# Designing a minibinder for DNA polymerase V

The target is DNA polymerase V from Enterobacterales, possibly just one domain of it.

Target sequence: MPRDYEIKGAFLQAISRDGRGRQVVTTGTFQRNLEAVNHIWTLQQCNQWIRREQNMFRELVTDGGENRTYALMNMGYVR

Starting binder sequence: SPSPAELRRRLRALLARLRRMRRAGASGRELRRTVAREFSRAERRALLRALGREPGDEDVDKFVIFLAMNADTPDVSAEELLEMFARIKQ

A model of the two together, with the target as the first chain:
Amino acid sequence: MPRDYEIKGAFLQAISRDGRGRQVVTTGTFQRNLEAVNHIWTLQQCNQWIRREQNMFRELVTDGGENRTYALMNMGYVR
Amino acid sequence: SPSPAELRRRLRALLARLRRMRRAGASGRELRRTVAREFSRAERRALLRALGREPGDEDVDKFVIFLAMNADTPDVSAEELLEMFARIKQ
């Protein structure tokens, strides 16, 4: 099986709903899920992958730590 | 109500469409919109139920994201994607 399915699977498994019902991923949860499938990445590598590969998610404003939070963007509305 | 076989046929067609859209530069948002338009929540639930486990609401919602994520994996069939999705929660 191609390895990028493990990476995409780890990301999908990390999606949860926050208290406002938004679908969110934290870098730490994604990292932990990657480790479970033998991909040992730094938080920085995880963030780079998310920004490059998951354009459906937008980083929420944070206090600058490497454990970031990304939220699924709304499906968009016609203007 | 559409049968599981009909839903699988529609999924194959949808995946081909998503892949064409992705090659043409469609955003992940546009892909998700197309999935939601082509497959209602009830239809997604019915398709996932046919995989042998009662899907939760989270599974039904994540399926939209999963399909959009895999629009750039052209060598994987719709049936293989369904199998993969069924295993991710575990």

All structures and binding effects described here are computed predictions, and none has been measured.

## 1. What do Arg29→Glu and Ala36→Val do to the starting binder?

The candidate ranks far better and becomes the current lead. In the binder's second helix, Arg29 lies against the target's Asn74, Met75 and Gly76, whereas Glu29 rests on Met73 and Met75. Val36 only grazes the target, and the binder's Met69 and Asp72 lose polar links to target Lys8. These contacts do not explain the gain, and neither swap can be credited alone.

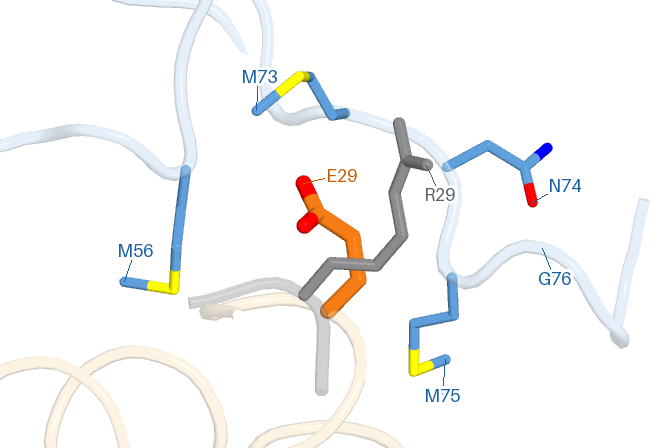
Arg29→Glu beside target Met73, Asn74 and Met75, with the old side chain gray, the new one orange and target residues blue. In every panel, a dashed line is a polar contact in that particular model; the discussion ignores those that don't recur across predictions.

## 2. How does the current lead respond to Arg33→Gly and Ala68→Glu?

Computed binding drops sharply. Glycine gives up Arg33's packing and backbone hydrogen bond with target Met75. In the fourth helix, Glu68 still meets target Met56, but places a charge against a nonpolar side chain. Either could be costly.

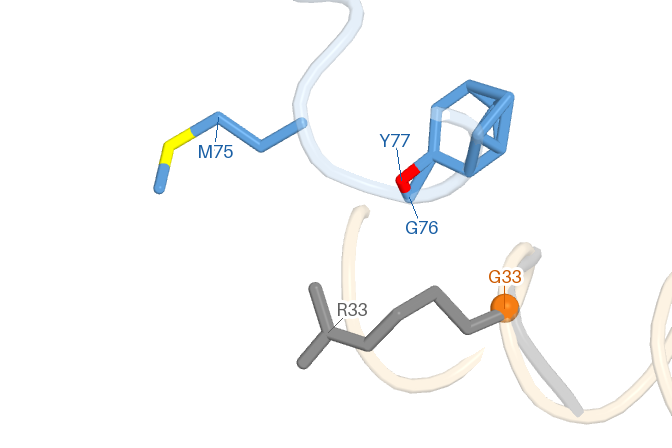
Arg33→Gly near target Met75, Gly76 and Tyr77.

## 3. What follows from Glu29→Ile, Arg32→Lys, Arg33→Lys and Phe66→Lys?

The candidate ranks far worse, and its placement on the target is too uncertain to read new contacts. In the current lead, both arginines hydrogen-bond to the target's backbone, which lysine may not reproduce. Phe66 covers target Leu12, an unlikely partner for a charged residue.

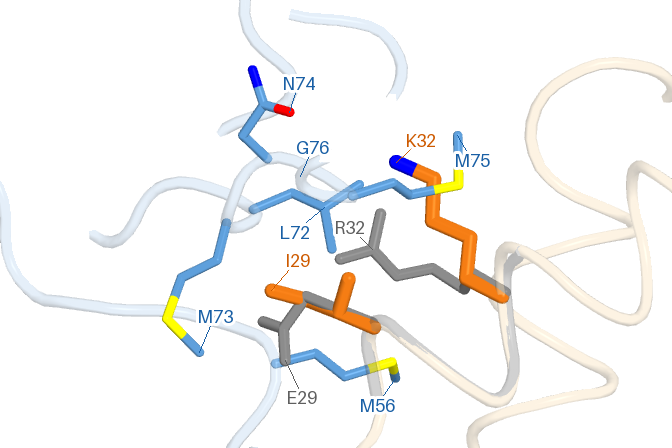
Arg32→Lys and Glu29→Ile overlaid on the earlier pose, near target Met56, Leu72, Met73 and Met75.

## 4. What happens with Glu29→Arg and Ala68→Met?

The pair is predicted to weaken binding greatly. Arg29 touches target Asn74 in place of Met73 and Met75, while Met68 keeps alanine's partner, target Met56. The binder shifts, and its Arg32 loses hold of target Met56, Leu72 and Met73. A larger residue at 68 may push the surfaces apart, though restoring arginine could also contribute.

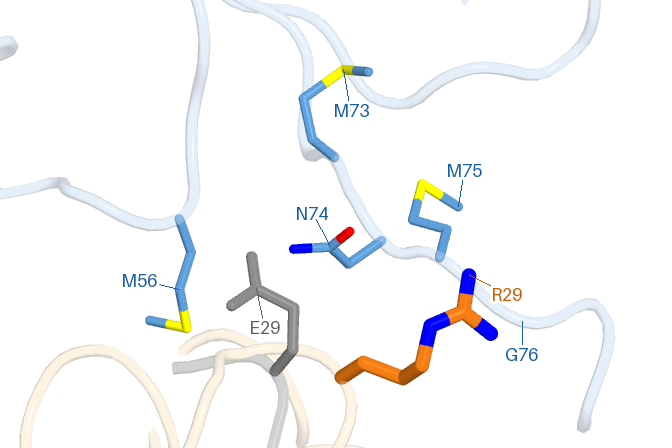
Glu29→Arg beside target Met73, Asn74 and Met75.

## 5. Where do Asp61→Glu and Arg87→Ile leave the design?

It scores far below the current lead, with no reliable binding arrangement. Asp61, in the fourth helix, forms a salt bridge with target Arg17, and Arg87, in the fifth, leans on target Tyr5. Glutamate keeps the charge but reaches farther, so the bridge may depend on length. Isoleucine's role cannot be separated out.

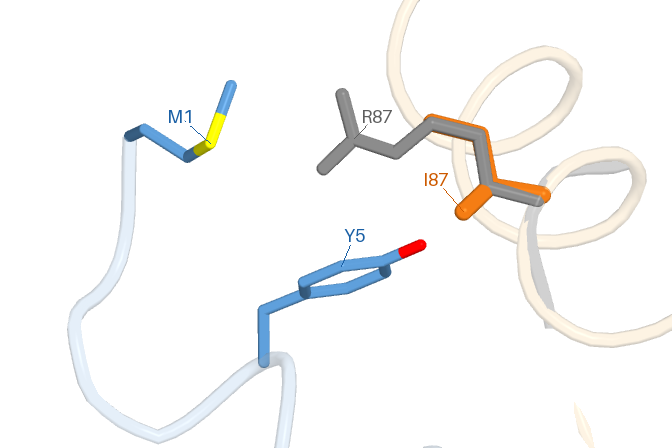
Arg87→Ile overlaid on the earlier pose, near target Met1 and Tyr5.

## 6. What is the effect of Glu58→Asp and Asp59→Glu?

Computed binding goes up, making this the current lead. Both swaps preserve charge in the fourth helix. Glu58 only brushes target Ile15 and Ser16, but the shorter Asp58 forms a salt bridge with target Arg17. Position 59 has no lasting contact either way. The bridge is a plausible cause, along with a new hydrogen bond from binder Thr73 to target Lys8.

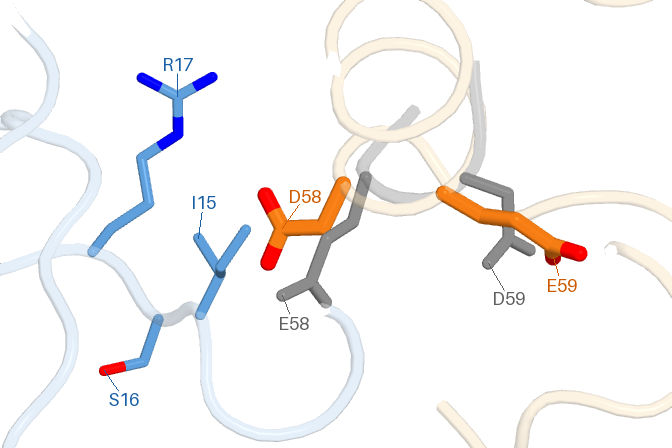
Glu58→Asp and Asp59→Glu near target Ile15, Ser16 and Arg17.

## 7. How do Glu29→Phe and Met84→Phe compare?

The candidate ranks about level, and the current lead stays. Phe29 keeps target Met75 and trades Met73 for Asn74. In the fifth helix, Phe84 keeps packing on target Tyr5 and adds Glu6 and Gly9, but loses Met1 and a hydrogen bond to Tyr5. Both sites seem to accept a ring, although opposing effects could cancel.

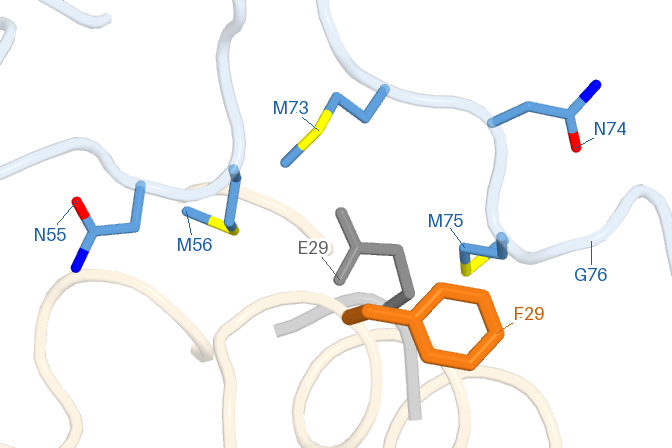
Glu29→Phe beside target Met73, Asn74 and Met75.

## 8. What comes of Lys62→Leu, Phe85→Asn, Arg87→His and Ile88→Leu?

They are predicted to destabilize the complex considerably. Leu62 retains packing on target Leu12 and Ile15 but cannot make lysine's hydrogen bonds to their backbone. Small, polar Asn85 hardly reaches target Leu12, and Leu88 loses both it and Tyr5, despite a new hydrogen bond to Gln13. Position 87 remains marginal. Uncovering the target's hydrophobic Leu12 probably contributes.

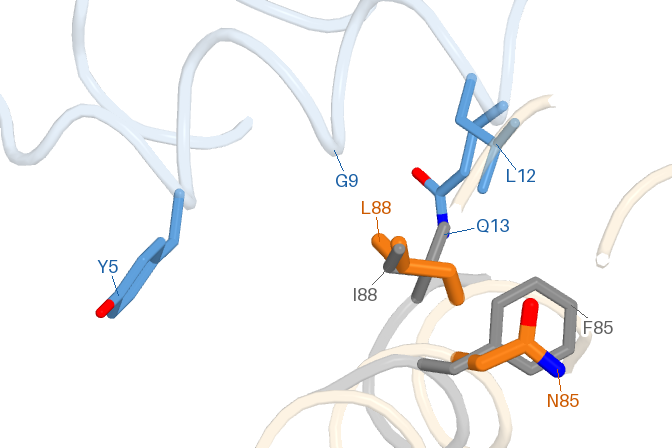
Ile88→Leu and Phe85→Asn near target Tyr5, Gly9, Leu12 and Gln13.

## 9. How does the binder fare with Arg33→Tyr, Lys62→Trp, Ala68→Leu and Thr73→Trp?

It ranks far worse. Tyr33 lets go of target Met75, and Trp62 keeps only its packing on target Ile15. Leu68 still meets target Met56. In the binder's loop, Trp73 lies against target Asp4 and Lys8 without threonine's hydrogen bond. Added bulk apparently fails to make up for the lost polar links.

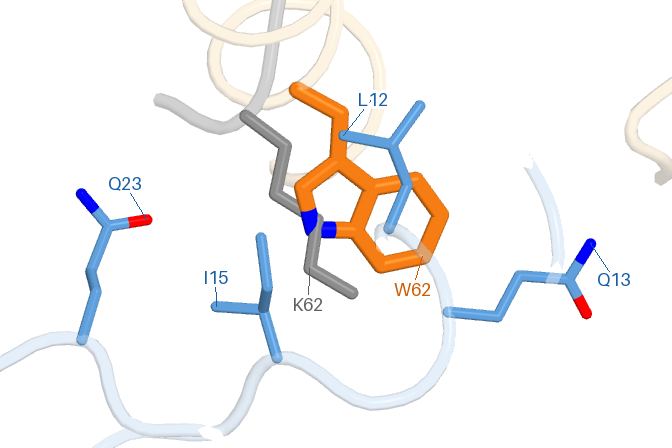
Lys62→Trp near target Leu12, Ile15 and Gln23.

## 10. What do Lys62→Ser and Met69→Glu bring?

Computed binding falls steeply, and the model finds no dependable pose. Serine is probably too short to replace Lys62 across target Leu12 and Ile15. Met69 packs against target Lys8 and Gln54; glutamate there might pair with the lysine, but would also bring negative charge near target Glu53.

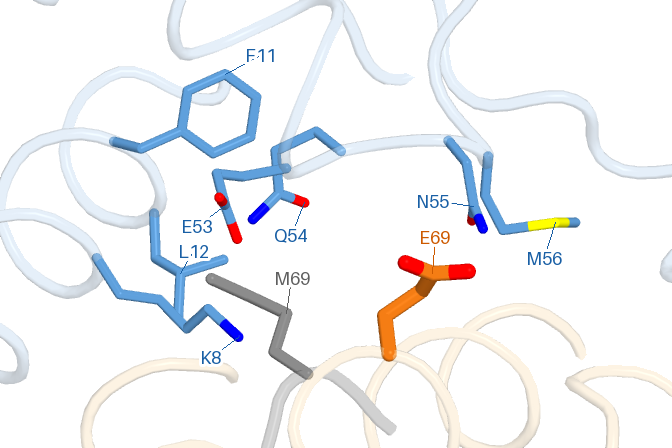
Met69→Glu near target Lys8, Glu53 and Gln54.

## 11. What results from Arg32→Val, Arg33→Asp, Lys62→Tyr and Asn70→Asp?

The candidate scores far below the current lead, and the binder shifts. Val32 keeps target Met56 but loses Leu72, Met73 and Met75. Asp33 leaves target Met75 to hydrogen-bond with Asn74, and Asp70 bonds to target Tyr5. Tyr62 preserves lysine's packing and adds target Gln23, but loses the bond to Leu12's backbone. The new contacts seem not to offset the losses.

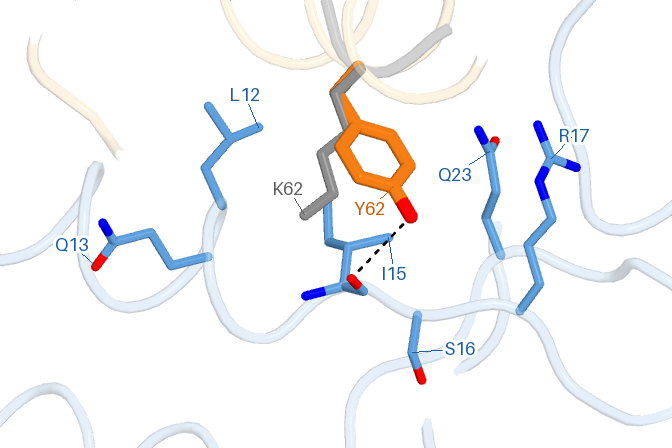
Lys62→Tyr near target Leu12, Ile15 and Gln23.

## 12. What changes with Phe66→Met and Lys89→Arg?

Binding is predicted to weaken markedly. Met66 still touches target Leu12, though a flexible chain may cover it less well than a ring. Near the binder's end, Arg89 loses lysine's contact with target Gln13. Farther away, binder Glu29 and Arg33 stop packing on target Met75, so the cause may not be local.

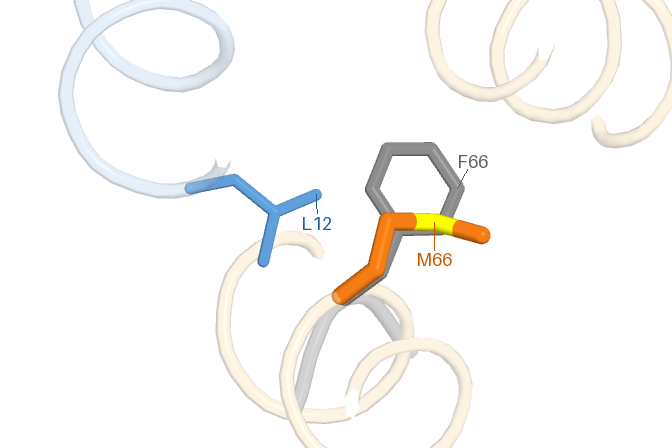
Phe66→Met beside target Leu12.

## 13. How do Glu29→Arg, Leu48→Phe, Val76→Ile and Ile88→Phe perform?

Together they rank far worse. Arg29 keeps target Met75 and exchanges Met73 for a backbone hydrogen bond to Asn74. Binder positions 48 and 76 make no persistent target contact before or after. Phe88 loses target Tyr5, while binder Lys62 and Ile65 come off target Leu12, suggesting that the ring may disturb neighboring packing.

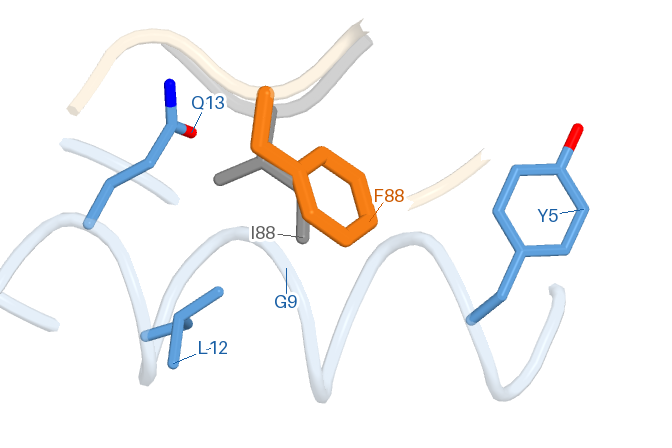
Ile88→Phe near target Tyr5, Gly9, Leu12 and Gln13.

## 14. What about Arg22→His, Arg32→Leu, Asn70→Ser and Lys89→Gln?

This set is predicted to stabilize the complex and becomes the current lead. Leu32 drops arginine's links to target Met73 and Met75 but keeps Met56 and Leu72, nonpolar partners that suit it. Ser70 hydrogen-bonds to target Tyr5, where asparagine only skimmed Lys8. His22 and Gln89 make little or no contact.

The binder also shifts: its Gly28 bonds to target Asn55, and its Val36 and Arg41 reach Val78 and Arg79 in the target's tail. The gain may come from this new seating, and no single swap is isolated.

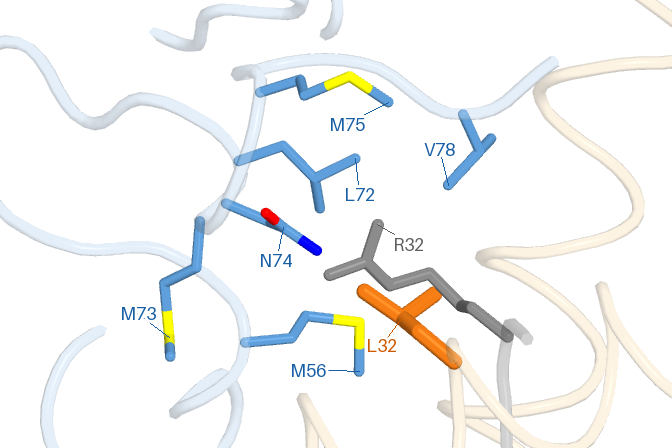
Arg32→Leu near target Met56, Leu72, Met75 and Val78.

## 15. What follows Leu81→Val and Ile88→Glu?

Computed binding goes down. Both swaps lie in the fifth helix, where the shorter Val81 nearly loses target Tyr5. Glu88 keeps target Gly9 and the backbone hydrogen bond to Gln13, but gives up packing on Met1, Leu12 and Gln13. Binder Ile65 also leaves target Leu12. This patch appears to prefer fuller hydrophobic cover.

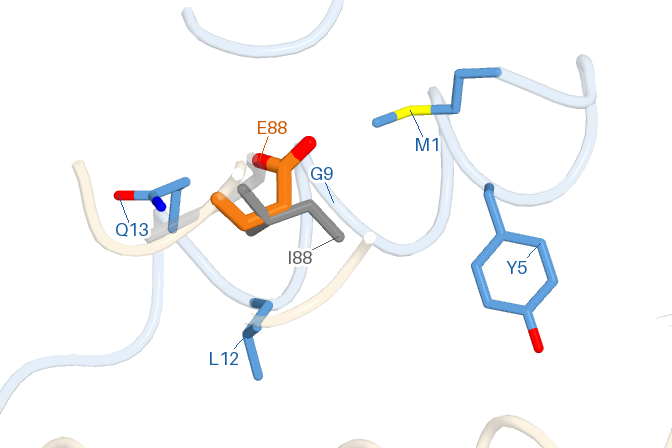
Ile88→Glu near target Met1, Gly9, Leu12 and Gln13.

## 16. What do Arg44→Asp and Arg87→Val do?

Predicted binding is essentially unchanged, and the current lead stays. In the third helix, Asp44 loses arginine's hydrogen bond to the backbone of target Arg79. Val87 rests on target Met1, as arginine did. Binder Lys62 also loses its bonds to the target's backbone, which cautions against treating those bonds as indispensable.

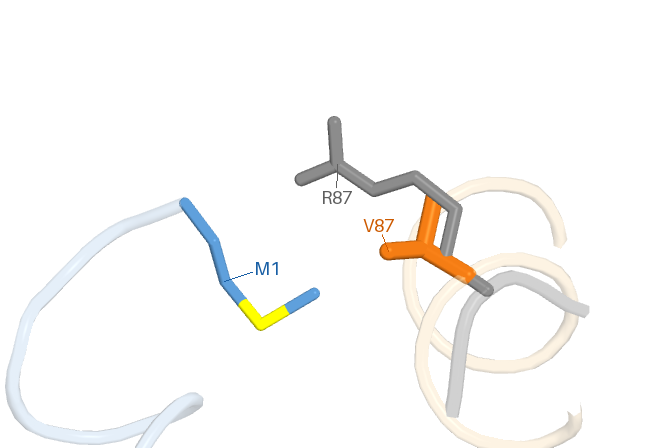
Arg87→Val beside target Met1.

## 17. How do Arg33→Lys, Arg41→Phe, Phe66→Ile and Val76→Ala affect the complex?

The candidate ranks far worse. Ile66 holds target Leu12 but misses Tyr5, which the phenylalanine ring also reaches. Phe41 keeps contact with target Arg79, while Lys33 and Ala76 lose only glancing contacts. Binder Asp57 and Asp61 gain salt bridges to target Arg79, yet Lys62 and Val64 lose packing on target Leu12 and Val78. Poorer nonpolar fit is one possible explanation.

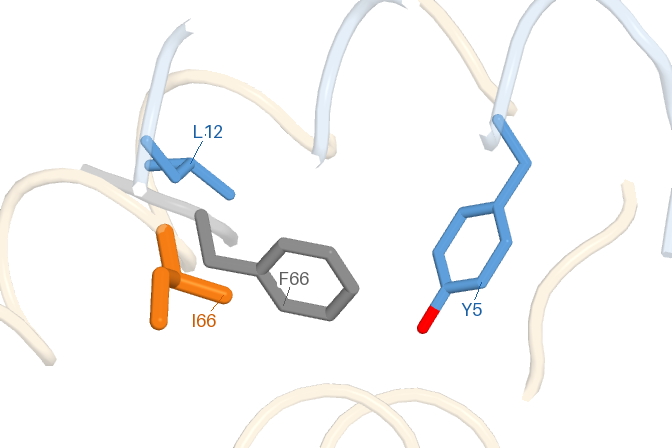
Phe66→Ile beside target Tyr5 and Leu12.

## 18. What happens with Glu29→Asn, Arg33→Leu, Asp58→Asn and Val76→Glu?

Computed binding goes down substantially. All four original residues only skim the target. Asn29 now hydrogen-bonds to target Asn74, Leu33 meets target Tyr77, and Asn58 bonds to target Arg17, while Glu76 remains peripheral. Removing a negative charge near Arg17 could hurt, as could binder Val64 leaving target Val78, but the contacts give no clear explanation.

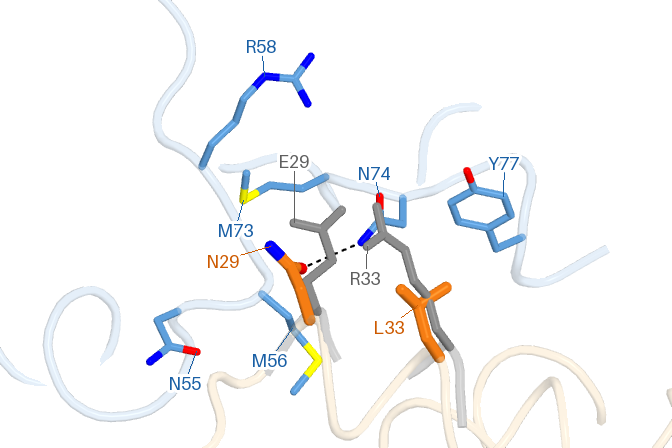
Glu29→Asn and Arg33→Leu near target Met73, Asn74 and Tyr77.

## The resulting design and what this target wants

Candidate 14 is the best overall, ranking far better than the start with a confidently predicted interface. It carries Arg22→His, Arg29→Glu, Arg32→Leu, Ala36→Val, Glu58→Asp, Asp59→Glu, Asn70→Ser and Lys89→Gln.

Final binder sequence: SPSPAELRRRLRALLARLRRMHRAGASGEELLRTVVREFSRAERRALLRALGREPGDDEVDKFVIFLAMSADTPDVSAEELLEMFARIQQ

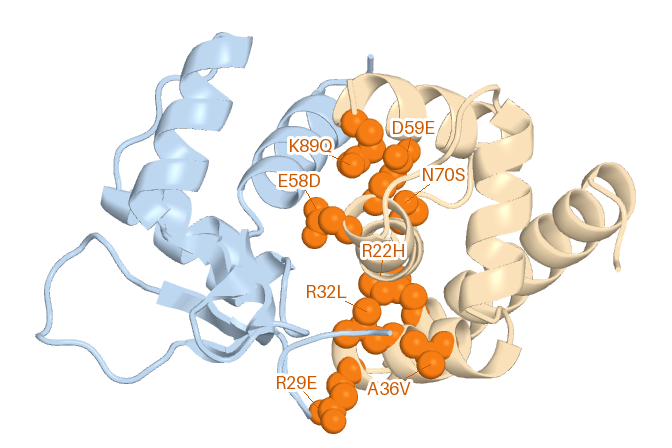
The final complex, with the target pale blue, the binder pale orange and side chains that differ from the start as orange spheres.

The predictions favor hydrophobic cover over the target's Tyr5 and Leu12, supplied by the binder's fourth and fifth helices: aromatic Phe66 and Phe85, with aliphatic Ile65, Leu81 and Ile88, and Met84. Binder Leu32 and a small Ala68 suit target Met56, while Val36, Val64 and Ile65 gather around target Val78.

Around this core, they favor short acidic side chains at binder positions 58 and 61 near target Arg17, and a long lysine at 62 along target Leu12 and Ile15. Binder Ser70 and Thr73 offer hydroxyls to target Tyr5, while Met69 and Asp72 meet target Lys8 through packing and charge.

Because swaps always came in groups, the warnings are tentative. The predictions disfavor enlarging binder Ala68, replacing Lys62, Phe66 or Ile88, adding charge at 69, and returning to arginine at 29. Every candidate replacing Arg33 also ranks far worse, although it hardly touches the target in the final pose. Positions 44 and 87 look more forgiving. Above all, the predictions argue against trading the packing around target Leu12 for extra contacts at the edges.